# Editing a minibinder against Piso0_005310

The target is the Piso0_005310 protein from Pichia sorbitophila.

Target sequence: METNRSLDRSTYPNSLPKTPVLLPVAFVNLKLDEPDSIYSDKARNNSLSYVQILNGEVTTIENRLKYELEVSDVHGTDELINDLVTGCSRSSSRLYGKTPNGAGVHISYSGMNKLSDASLKVISGQTLKSDFNDSYMICYPRFAFDDSVEEKFRWASNESLIGKGRITRDATGYVYIQYVLYVVR

Starting binder sequence: SFKLMSKEAAKRLARLFEMLKNGEITLEEFVKIVKSDPDFKHISKFFYLFVEVSYHAFIYENRQ

Here is the predicted structure of the unmutated complex.
Amino acid sequence: METNRSLDRSTYPNSLPKTPVLLPVAFVNLKLDEPDSIYSDKARNNSLSYVQILNGEVTTIENRLKYELEVSDVHGTDELINDLVTGCSRSSSRLYGKTPNGAGVHISYSGMNKLSDASLKVISGQTLKSDFNDSYMICYPRFAFDDSVEEKFRWASNESLIGKGRITRDATGYVYIQYVLYVVR
Amino acid sequence: SFKLMSKEAAKRLARLFEMLKNGEITLEEFVKIVKSDPDFKHISKFFYLFVEVSYHAFIYENRQ
């Protein structure tokens, strides 16, 4: 057996880096249809729910990087794999939209959600919104653009992004999921 | 137009949750009661989804 599998621990750090840090850059607002239950697998303690995103947008949050991001007519699907052991739902989403120049945009994200009582109050109709810190709702979006995209938006396809989410309702009762998107530095 | 649930209805829903957690009613009974009550007409299907997920996780956590 070769000794190449031994592990050197002599260079473990004495202090941790001050990065990564999160810088907010964009806001995502997604109008949801009612979910559809696809299957429940009791043997594996999971279920699948399907959600149609009826409309949405991505808008710029003023930031020190001077990053801009504008996407309209956002629509698509979200698949929620519900873990009946932990009570978490894993999101897998595919979204489509356009920039102001009409360039096509694909947004895909995976995420983890565990809703608090505050979020349940929104979907039961007791309140209109929850706060971003009320529930664990985190996603990892990826952006892809058509070649015609405005140059000022291209950064979004080359960054590591994290979304922090909350749930709201509008005046007609539609449920929304909202994310603040952060770049990692 | 969408109108928020009354405080009286919210108290009744909270009591139903406690009955569910205490085993006084089943999840099926809980859902049937809530769906049949006009005071709960604005409850989203997301509610039923996440209540079911959370309840199953609660039962799994407390299994013997």
């Amino acid at each position: 057996m070769e000794t190449n599998r031994s592990l050197d621990r002599s260079t473990y750090p004495n202090s941790l880096p001050k990065t990564p840090v999160l810088l907010p850059v964009a806001f995502v607002n997604l109008k949801l249809d009612e979910p559809d239950s696809i299957y429940s697998d009791k043997a594996r303690n999971n279920s699948l729910s399907y959600v149609q995103i009826l409309n949405g947008e991505v808008t710029t949050i003023e930031n020190r990087l001077k990053y801009e991001l504008e996407v309209s007519d956002v629509h698509g699907t979200d698949e929620l794999i519900n873990d009946l052991v932990t009570g978490c739902s894993r999101s897998s989403s595919r979204l489509y939209g356009k920039t102001p120049n009409g360039a096509g945009v694909h947004i895909s994200y995976s995420g983890m959600n565990k809703l608090s009582d505050a979020s349940l109050k929104v979907i039961s109709g007791q309140t209109l919104k929850s706060d971003f810190n009320d529930s664990y709702m985190i996603c990892y979006p990826r952006f892809a653009f058509d070649d015609s995209v405005e140059e000022k938006f291209r950064w979004a396809s080359n960054e590591s992004l994290i979304g922090k989410g909350r749930i709201t309702r509008d005046a007609t009762g539609y449920v929304y999921i909202q994310y603040v998107l952060y770049v990692v530095r | 137009s969408f109108k928020l649930m009354s405080k009286e209805a919210a108290k009744r829903l909270a009591r139903l949750f406690e009955m569910l957690k205490n085993g006084e009613i089943t999840l099926e009974e809980f859902v049937k009661i809530v769906k049949s009550d006009p005071d709960f007409k604005h409850i989203s299907k997301f509610f039923y989804l996440f209540v079911e997920v959370s309840y199953h996780a609660f039962i799994y956590e407390n299994r013997q």

All structures and effects described here are predicted, and none rests on a binding measurement.

## 1. Met5 to Arg, Leu49 to Met

Changing Met5 to Arg and Leu49 to Met is predicted to impair binding severely relative to the starting design, which remains the template, the best design so far. In a binder loop, Met5 rests against target Ser124 and Gln126 and forms a backbone hydrogen bond with Gly125; Arg5 holds no lasting contact. In helix 3, Met49 only grazes target Pro35 and Ser49, where leucine packs. Either loss could contribute.

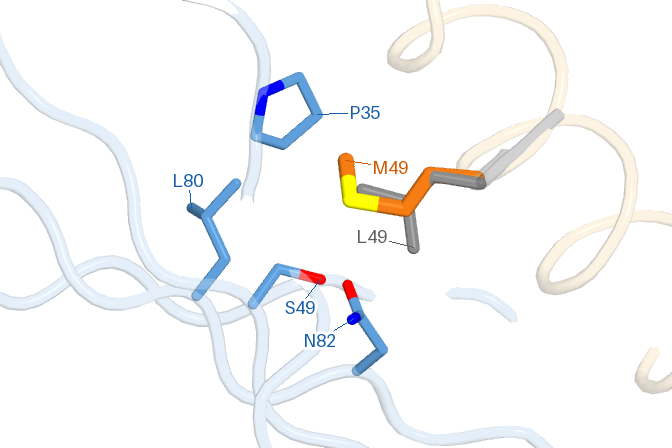
Leu49 to Met, with the old side chain gray, the new one orange, and target Pro35, Ser49, Leu80 and Asn82 blue. Dashes in these pictures mark polar contacts in a single prediction; the text follows the consensus of the predictions, so the two can differ.

## 2. Phe47 to Leu, Leu49 to Ile

The mutant with Phe47 to Leu and Leu49 to Ile is predicted to bind more weakly than the template. Binder Phe47, in helix 3, spans target Ile123 and Ser124, whereas the smaller leucine reaches only Ile123. Ile49 retains the contacts with target Pro35 and Ser49. Losing the ring is a plausible cause, though neither edit is tested alone.

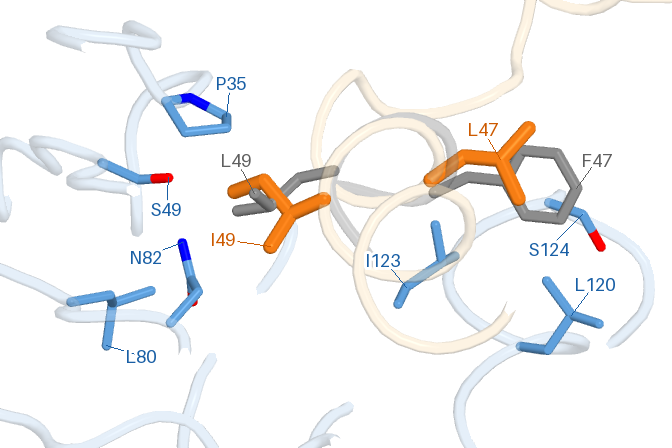
Phe47 to Leu and Leu49 to Ile, with target Pro35, Ser49, Ile123 and Ser124.

## 3. Phe46 to Trp, Phe50 to Met

Together, Phe46 to Trp and Phe50 to Met are expected to reduce affinity. Binder Phe46 sits among the hydrophobic target residues Leu32, Pro35, Val51, Ile123 and Val175. Tryptophan keeps these, adding target Leu80 and a hydrogen bond to the Asp33 backbone. Met50 stays on target Leu115 but trades Ile123 for Leu120. Meanwhile, binder His42 and Ser44 lose their hydrogen bonds to the target, suggesting that the new helix packing displaces the preceding loop.

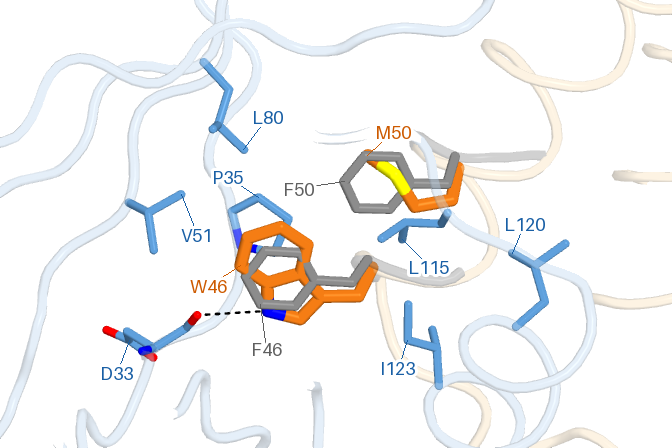
Phe46 to Trp and Phe50 to Met, with target Asp33, Leu80, Leu115, Leu120 and Ile123.

## 4. Phe46 to Trp, Tyr60 to Arg

Pairing Phe46 to Trp with Tyr60 to Arg gives a mutant that is inferior by the score. Trp46 again reaches target Leu80 and Asp33, but now leaves Ile123. Arg60 merely brushes target Val85, which the tyrosine lies against. Binder loop residues 42 to 44 also lose contacts. Since both tryptophan mutants disturb this loop, the larger ring may be hard to accommodate.

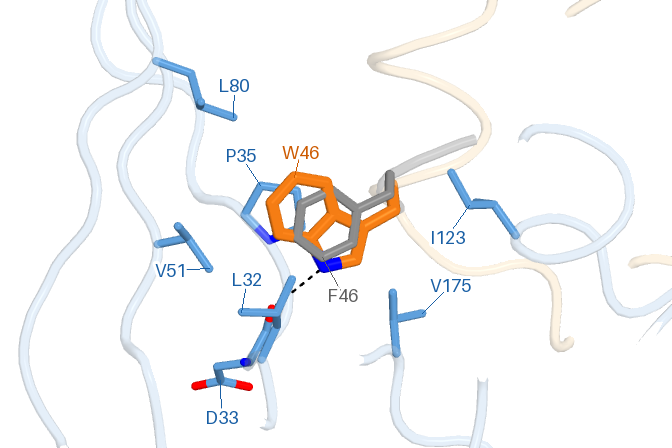
Phe46 to Trp among target Leu32, Asp33, Pro35, Val51, Leu80, Ile123 and Val175.

## 5. Lys45 to Arg, Ala57 to Ile

The edits Lys45 to Arg and Ala57 to Ile are predicted to be very harmful in combination. Arg45 gains salt bridges with target Glu34 and Asp36. Farther along helix 3, Ile57 touches target Thr86 and Gly87 but lacks alanine's backbone hydrogen bond with Leu84, and binder Tyr60 leaves target Val85. A bulky residue at 57 may hold the backbones apart, at a cost the salt bridges cannot repay.

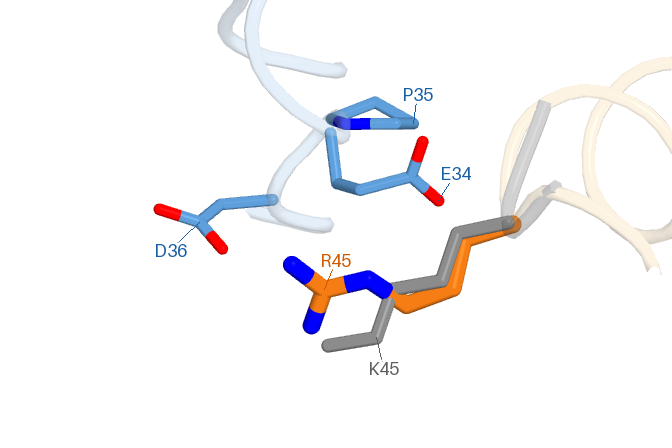
Lys45 to Arg beside target Glu34, Pro35 and Asp36.

## 6. Phe46 to Met, Phe50 to Met

With Phe46 to Met and Phe50 to Met, the binder is predicted to bind much more weakly. Position 46 loses target Val51, and position 50 loses target Ile123. Binder residues 42 to 44 shed contacts too, although Lys45 gains a salt bridge with target Asp36. Flexible methionines probably fill this hydrophobic surface less well than the rigid rings.

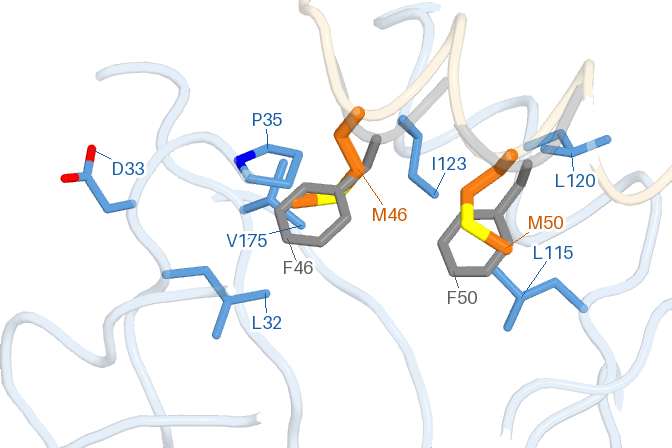
Phe46 to Met and Phe50 to Met, with target Leu32, Pro35, Leu115, Ile123 and Val175.

## 7. His42 to Pro, Phe47 to Tyr

Changing His42 to Pro and Phe47 to Tyr is predicted to improve binding, and this mutant becomes the template. Pro42 preserves the backbone hydrogen bond to target Arg169, and Tyr47 still covers target Ile123 and Ser124. Elsewhere, binder Leu4 gains target Gln126 while Ala57 loses target Thr86. These contacts do not readily explain the gain. Proline may stiffen the loop, and tyrosine may suit a partly polar site.

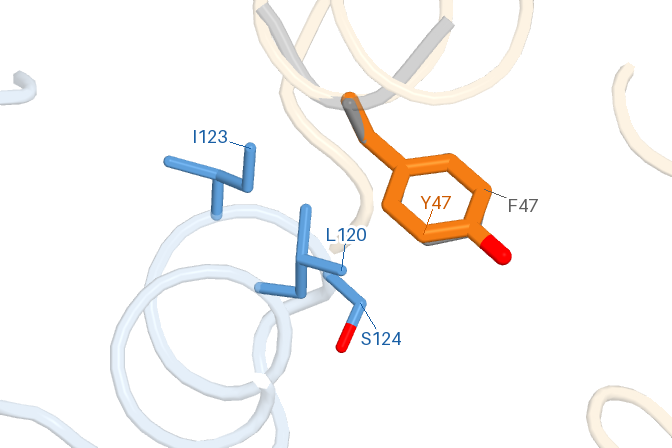
Phe47 to Tyr beside target Leu120, Ile123 and Ser124.

## 8. Phe2 to Leu, Leu13 to Lys

The mutant carrying Phe2 to Leu and Leu13 to Lys is inferior to the new template by the score. Leu2 keeps target Arg169, Gly173 and the backbone bond with Ala171, but loses Leu128 and Thr172. In helix 1, Lys13 turns a marginal contact with target Gln126 into a hydrogen bond. That bond may be too little compensation for the broad surface of the lost ring.

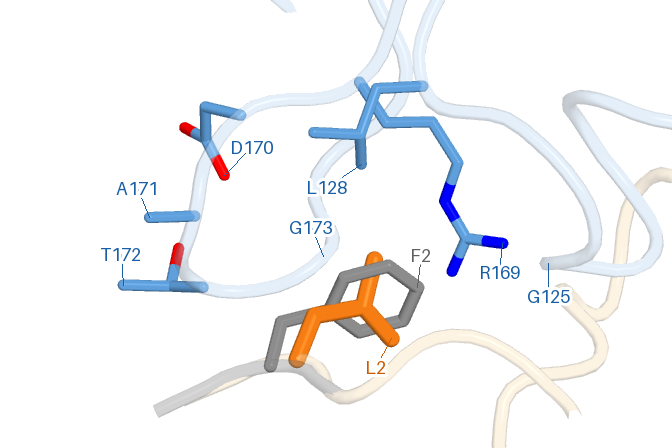
Phe2 to Leu, with target Leu128, Arg169, Ala171, Thr172 and Gly173.

## 9. Leu4 to His, Phe46 to Trp, Tyr60 to Trp

Combining Leu4 to His, Phe46 to Trp and Tyr60 to Trp is expected to reduce affinity sharply. The mutant cannot be placed reliably on the target, so its contacts are unknown. In the template, Leu4 lies along target residues 126 to 128, Phe46 occupies the hydrophobic pocket, and Tyr60 meets target Val85. Tryptophan at 46 again accompanies a decline, but its share cannot be separated.

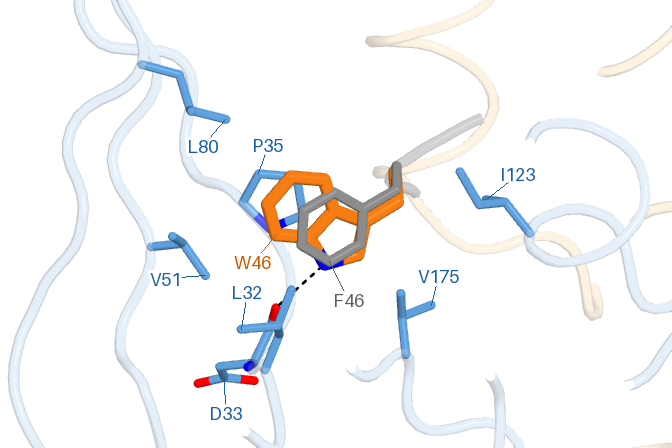
Phe46 to Trp, with target Leu32, Pro35, Val51, Ile123 and Val175.

## 10. Leu4 to Thr, Tyr60 to Ile

Leu4 to Thr with Tyr60 to Ile is predicted to impair binding greatly. Thr4 still touches target Gln126, Thr127 and Leu128, and Ile60 still meets target Val85, although binder Met5 loses target Ser124. So small a change leaves the large drop unexplained. The smaller side chains may bury less surface while touching the same partners.

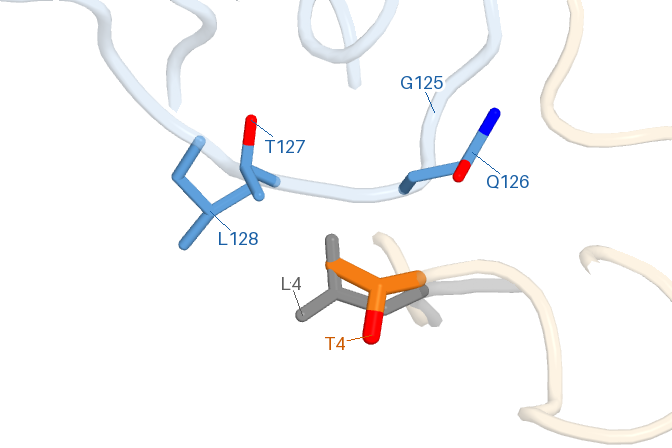
Leu4 to Thr alongside target Gly125, Gln126, Thr127 and Leu128.

## 11. Ala10 to Met, Lys45 to Leu

Editing Ala10 to Met and Lys45 to Leu yields a mutant far inferior by the score. Met10, in helix 1, stays against target Gln126, and Leu45 stays against target Glu34 and Pro35, adding a backbone hydrogen bond to Glu34. Binder Leu4 and Met5 lose target Gln126 and Ser124, respectively. Methionine may crowd that loop, while leucine removes a positive charge beside acidic target residues.

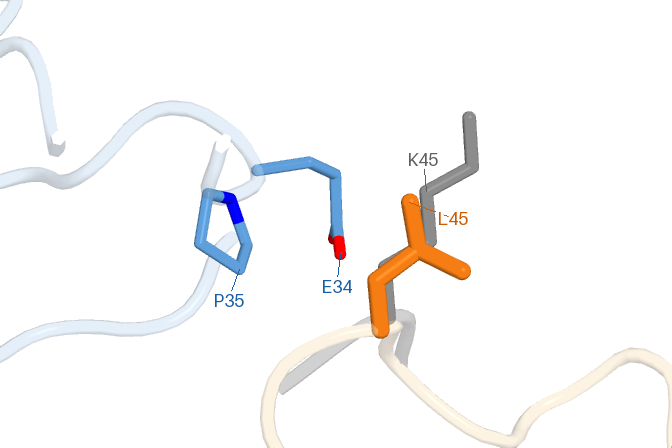
Lys45 to Leu beside target Glu34 and Pro35.

## 12. Met5 to Lys, Ser44 to Phe

The combination of Met5 to Lys and Ser44 to Phe is predicted to be highly harmful. No dependable bound arrangement emerges. In the template, Met5 and Ser44 form backbone hydrogen bonds with target Gly125 and Ile123, respectively. Where backbones approach so closely, a new charge or a large ring may be difficult to fit.

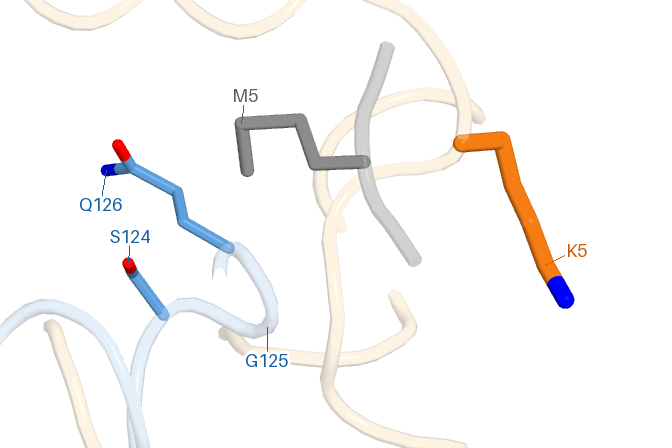
Met5 to Lys, with the mutant laid onto the earlier design's pose near target Ser124, Gly125 and Gln126.

## 13. Ala57 to Glu, Tyr60 to Pro

After Ala57 to Glu and Tyr60 to Pro, the binder is predicted to bind more weakly. Neither new residue keeps a stable contact, so the backbone bond with target Leu84 and the packing against Val85 disappear. Proline tends to disrupt helices, and glutamate is a poor match for nonpolar neighbours; either could loosen this end of helix 3.

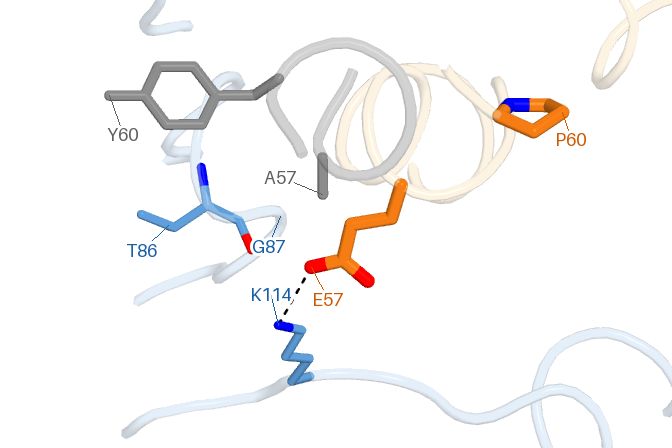
Ala57 to Glu and Tyr60 to Pro, with the old binder laid onto the new pose near target Thr86, Gly87 and Lys114.

## 14. Phe50 to Gln, Ser54 to Ile

Together, Phe50 to Gln and Ser54 to Ile are expected to enhance affinity, and both enter the template. Gln50 retains target Leu115 and Ile123 and adds Leu120, showing that a polar side chain can also pack. Ser54 has no lasting contact, whereas Ile54 reaches target Leu120. Covering this hydrophobic residue plausibly explains the gain, though the credit cannot be divided between the edits.

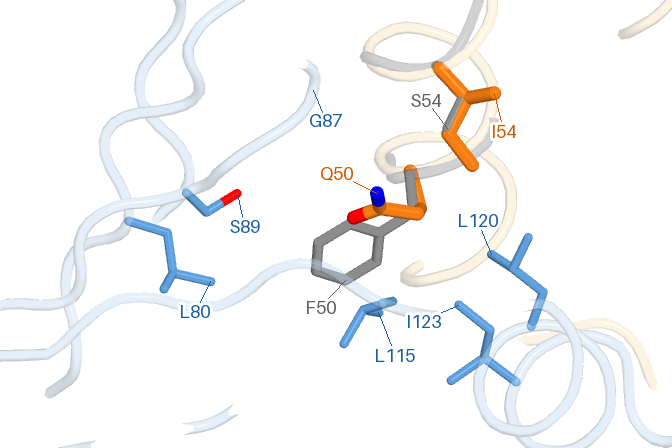
Phe50 to Gln and Ser54 to Ile, with target Leu115, Leu120 and Ile123.

## 15. Ile43 to Val, Val53 to Ile, His56 to Tyr

The mutant with Ile43 to Val, Val53 to Ile and His56 to Tyr is predicted to bind more tightly and becomes the template. Val43 stays against target Ser124 and adds a backbone hydrogen bond with it. Ile53 meets target Asn82, Leu84 and Gly87, as valine does, while Tyr56 keeps target Lys42 but loses Leu84. The benefit may come from the new bond or from fuller packing at 53.

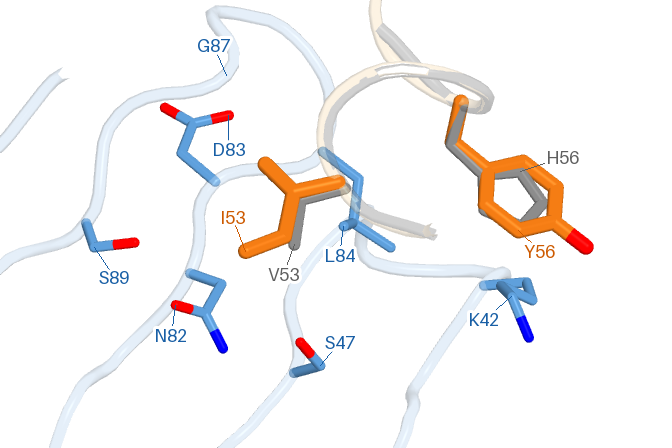
Val53 to Ile and His56 to Tyr, with target Lys42, Asn82, Leu84 and Gly87.

## 16. Lys45 to Arg, Leu49 to Val

Lys45 to Arg with Leu49 to Val is predicted to be harmless but of no clear benefit, so the template stays. Arg45 adds a salt bridge with target Asp36 and hydrogen bonds with Glu34 and Pro35. The shorter Val49 only skims target Pro35, and binder Val43 loses its backbone bond with target Ser124. Gains and losses may cancel. The result also hints that Ile57 is the greater problem in mutant 5.

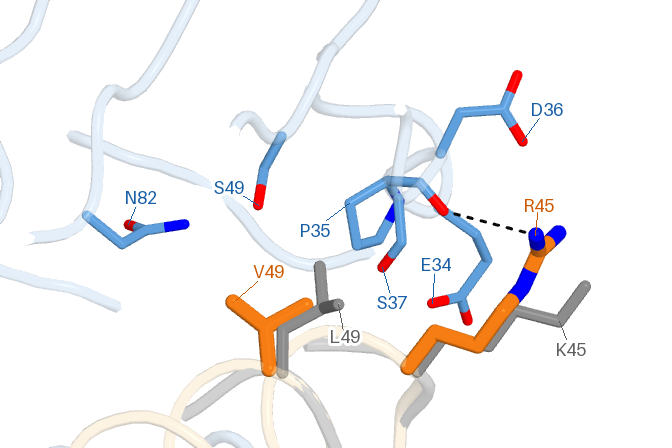
Lys45 to Arg and Leu49 to Val, with target Glu34, Pro35, Asp36 and Ser49.

## 17. Ala10 to Arg, Ser44 to Gly, Gln50 to Arg

Changing Ala10 to Arg, Ser44 to Gly and Gln50 to Arg is predicted to impair binding severely. The modelled complex is too uncertain to assign contacts. Judging from the template, arginines could crowd target Gln126 and bring charge to the hydrophobic Leu115, Leu120 and Ile123, while glycine could slacken the binder loop that bonds to target Ile123.

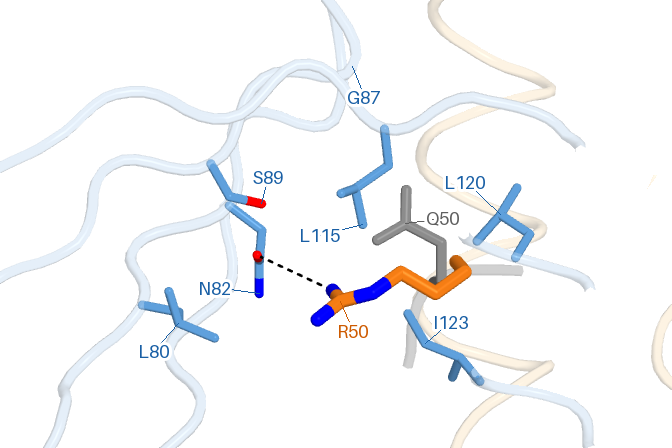
Gln50 to Arg, with target Leu115, Leu120 and Ile123.

## What the target wants from a binder

Mutant 15 is the best design overall, far superior to the start by the score. It carries His42 to Pro, Ile43 to Val, Phe47 to Tyr, Phe50 to Gln, Val53 to Ile, Ser54 to Ile and His56 to Tyr.

Final binder sequence: SFKLMSKEAAKRLARLFEMLKNGEITLEEFVKIVKSDPDFKPVSKFYYLQVEIIYYAFIYENRQ

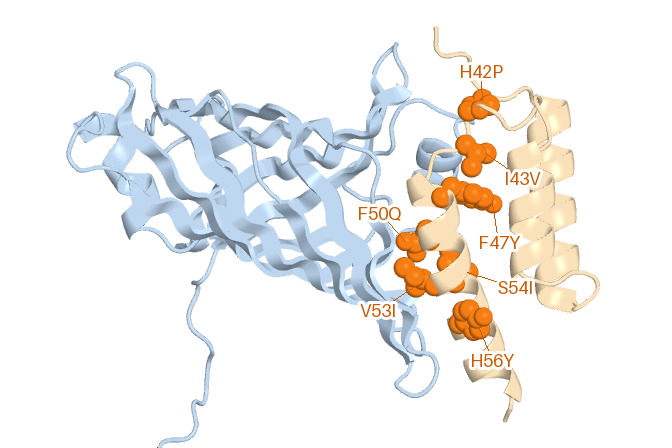
The whole final complex, with the target pale blue, the binder pale orange and side chains that differ from the start as orange spheres.

Because edits always come in groups, preferences at single positions are inferences. Along binder helix 3, the predictions favor phenylalanine at 46 in the hydrophobic pocket, an aromatic ring at 47 over target Ile123 and Ser124, and Gln50 with Ile54 around target Leu120. They also favor a positive residue at 45 near target Glu34, leucine at 49 and isoleucine at 53. Toward the helix end, Tyr56 meets target Lys42, a small Ala57 allows the backbone bond with target Leu84, and Tyr60 covers target Val85.

In the binder loops, the predictions favor Pro42, Val43 and Ser44, whose backbones bond to target Arg169, Ser124 and Ile123. Hydrophobic Phe2, Leu4 and Met5, with a small Ala10 nearby, cover the target loops around Gln126 and Thr172.

The predictions argue against charge at binder position 5, smaller or polar replacements at 2 and 4, bulk at 10, 44 or 57, tryptophan or methionine at 46, and replacing Tyr60. An added salt bridge or hydrogen bond brings no predicted advantage in the mutants that give up established backbone bonds to the target.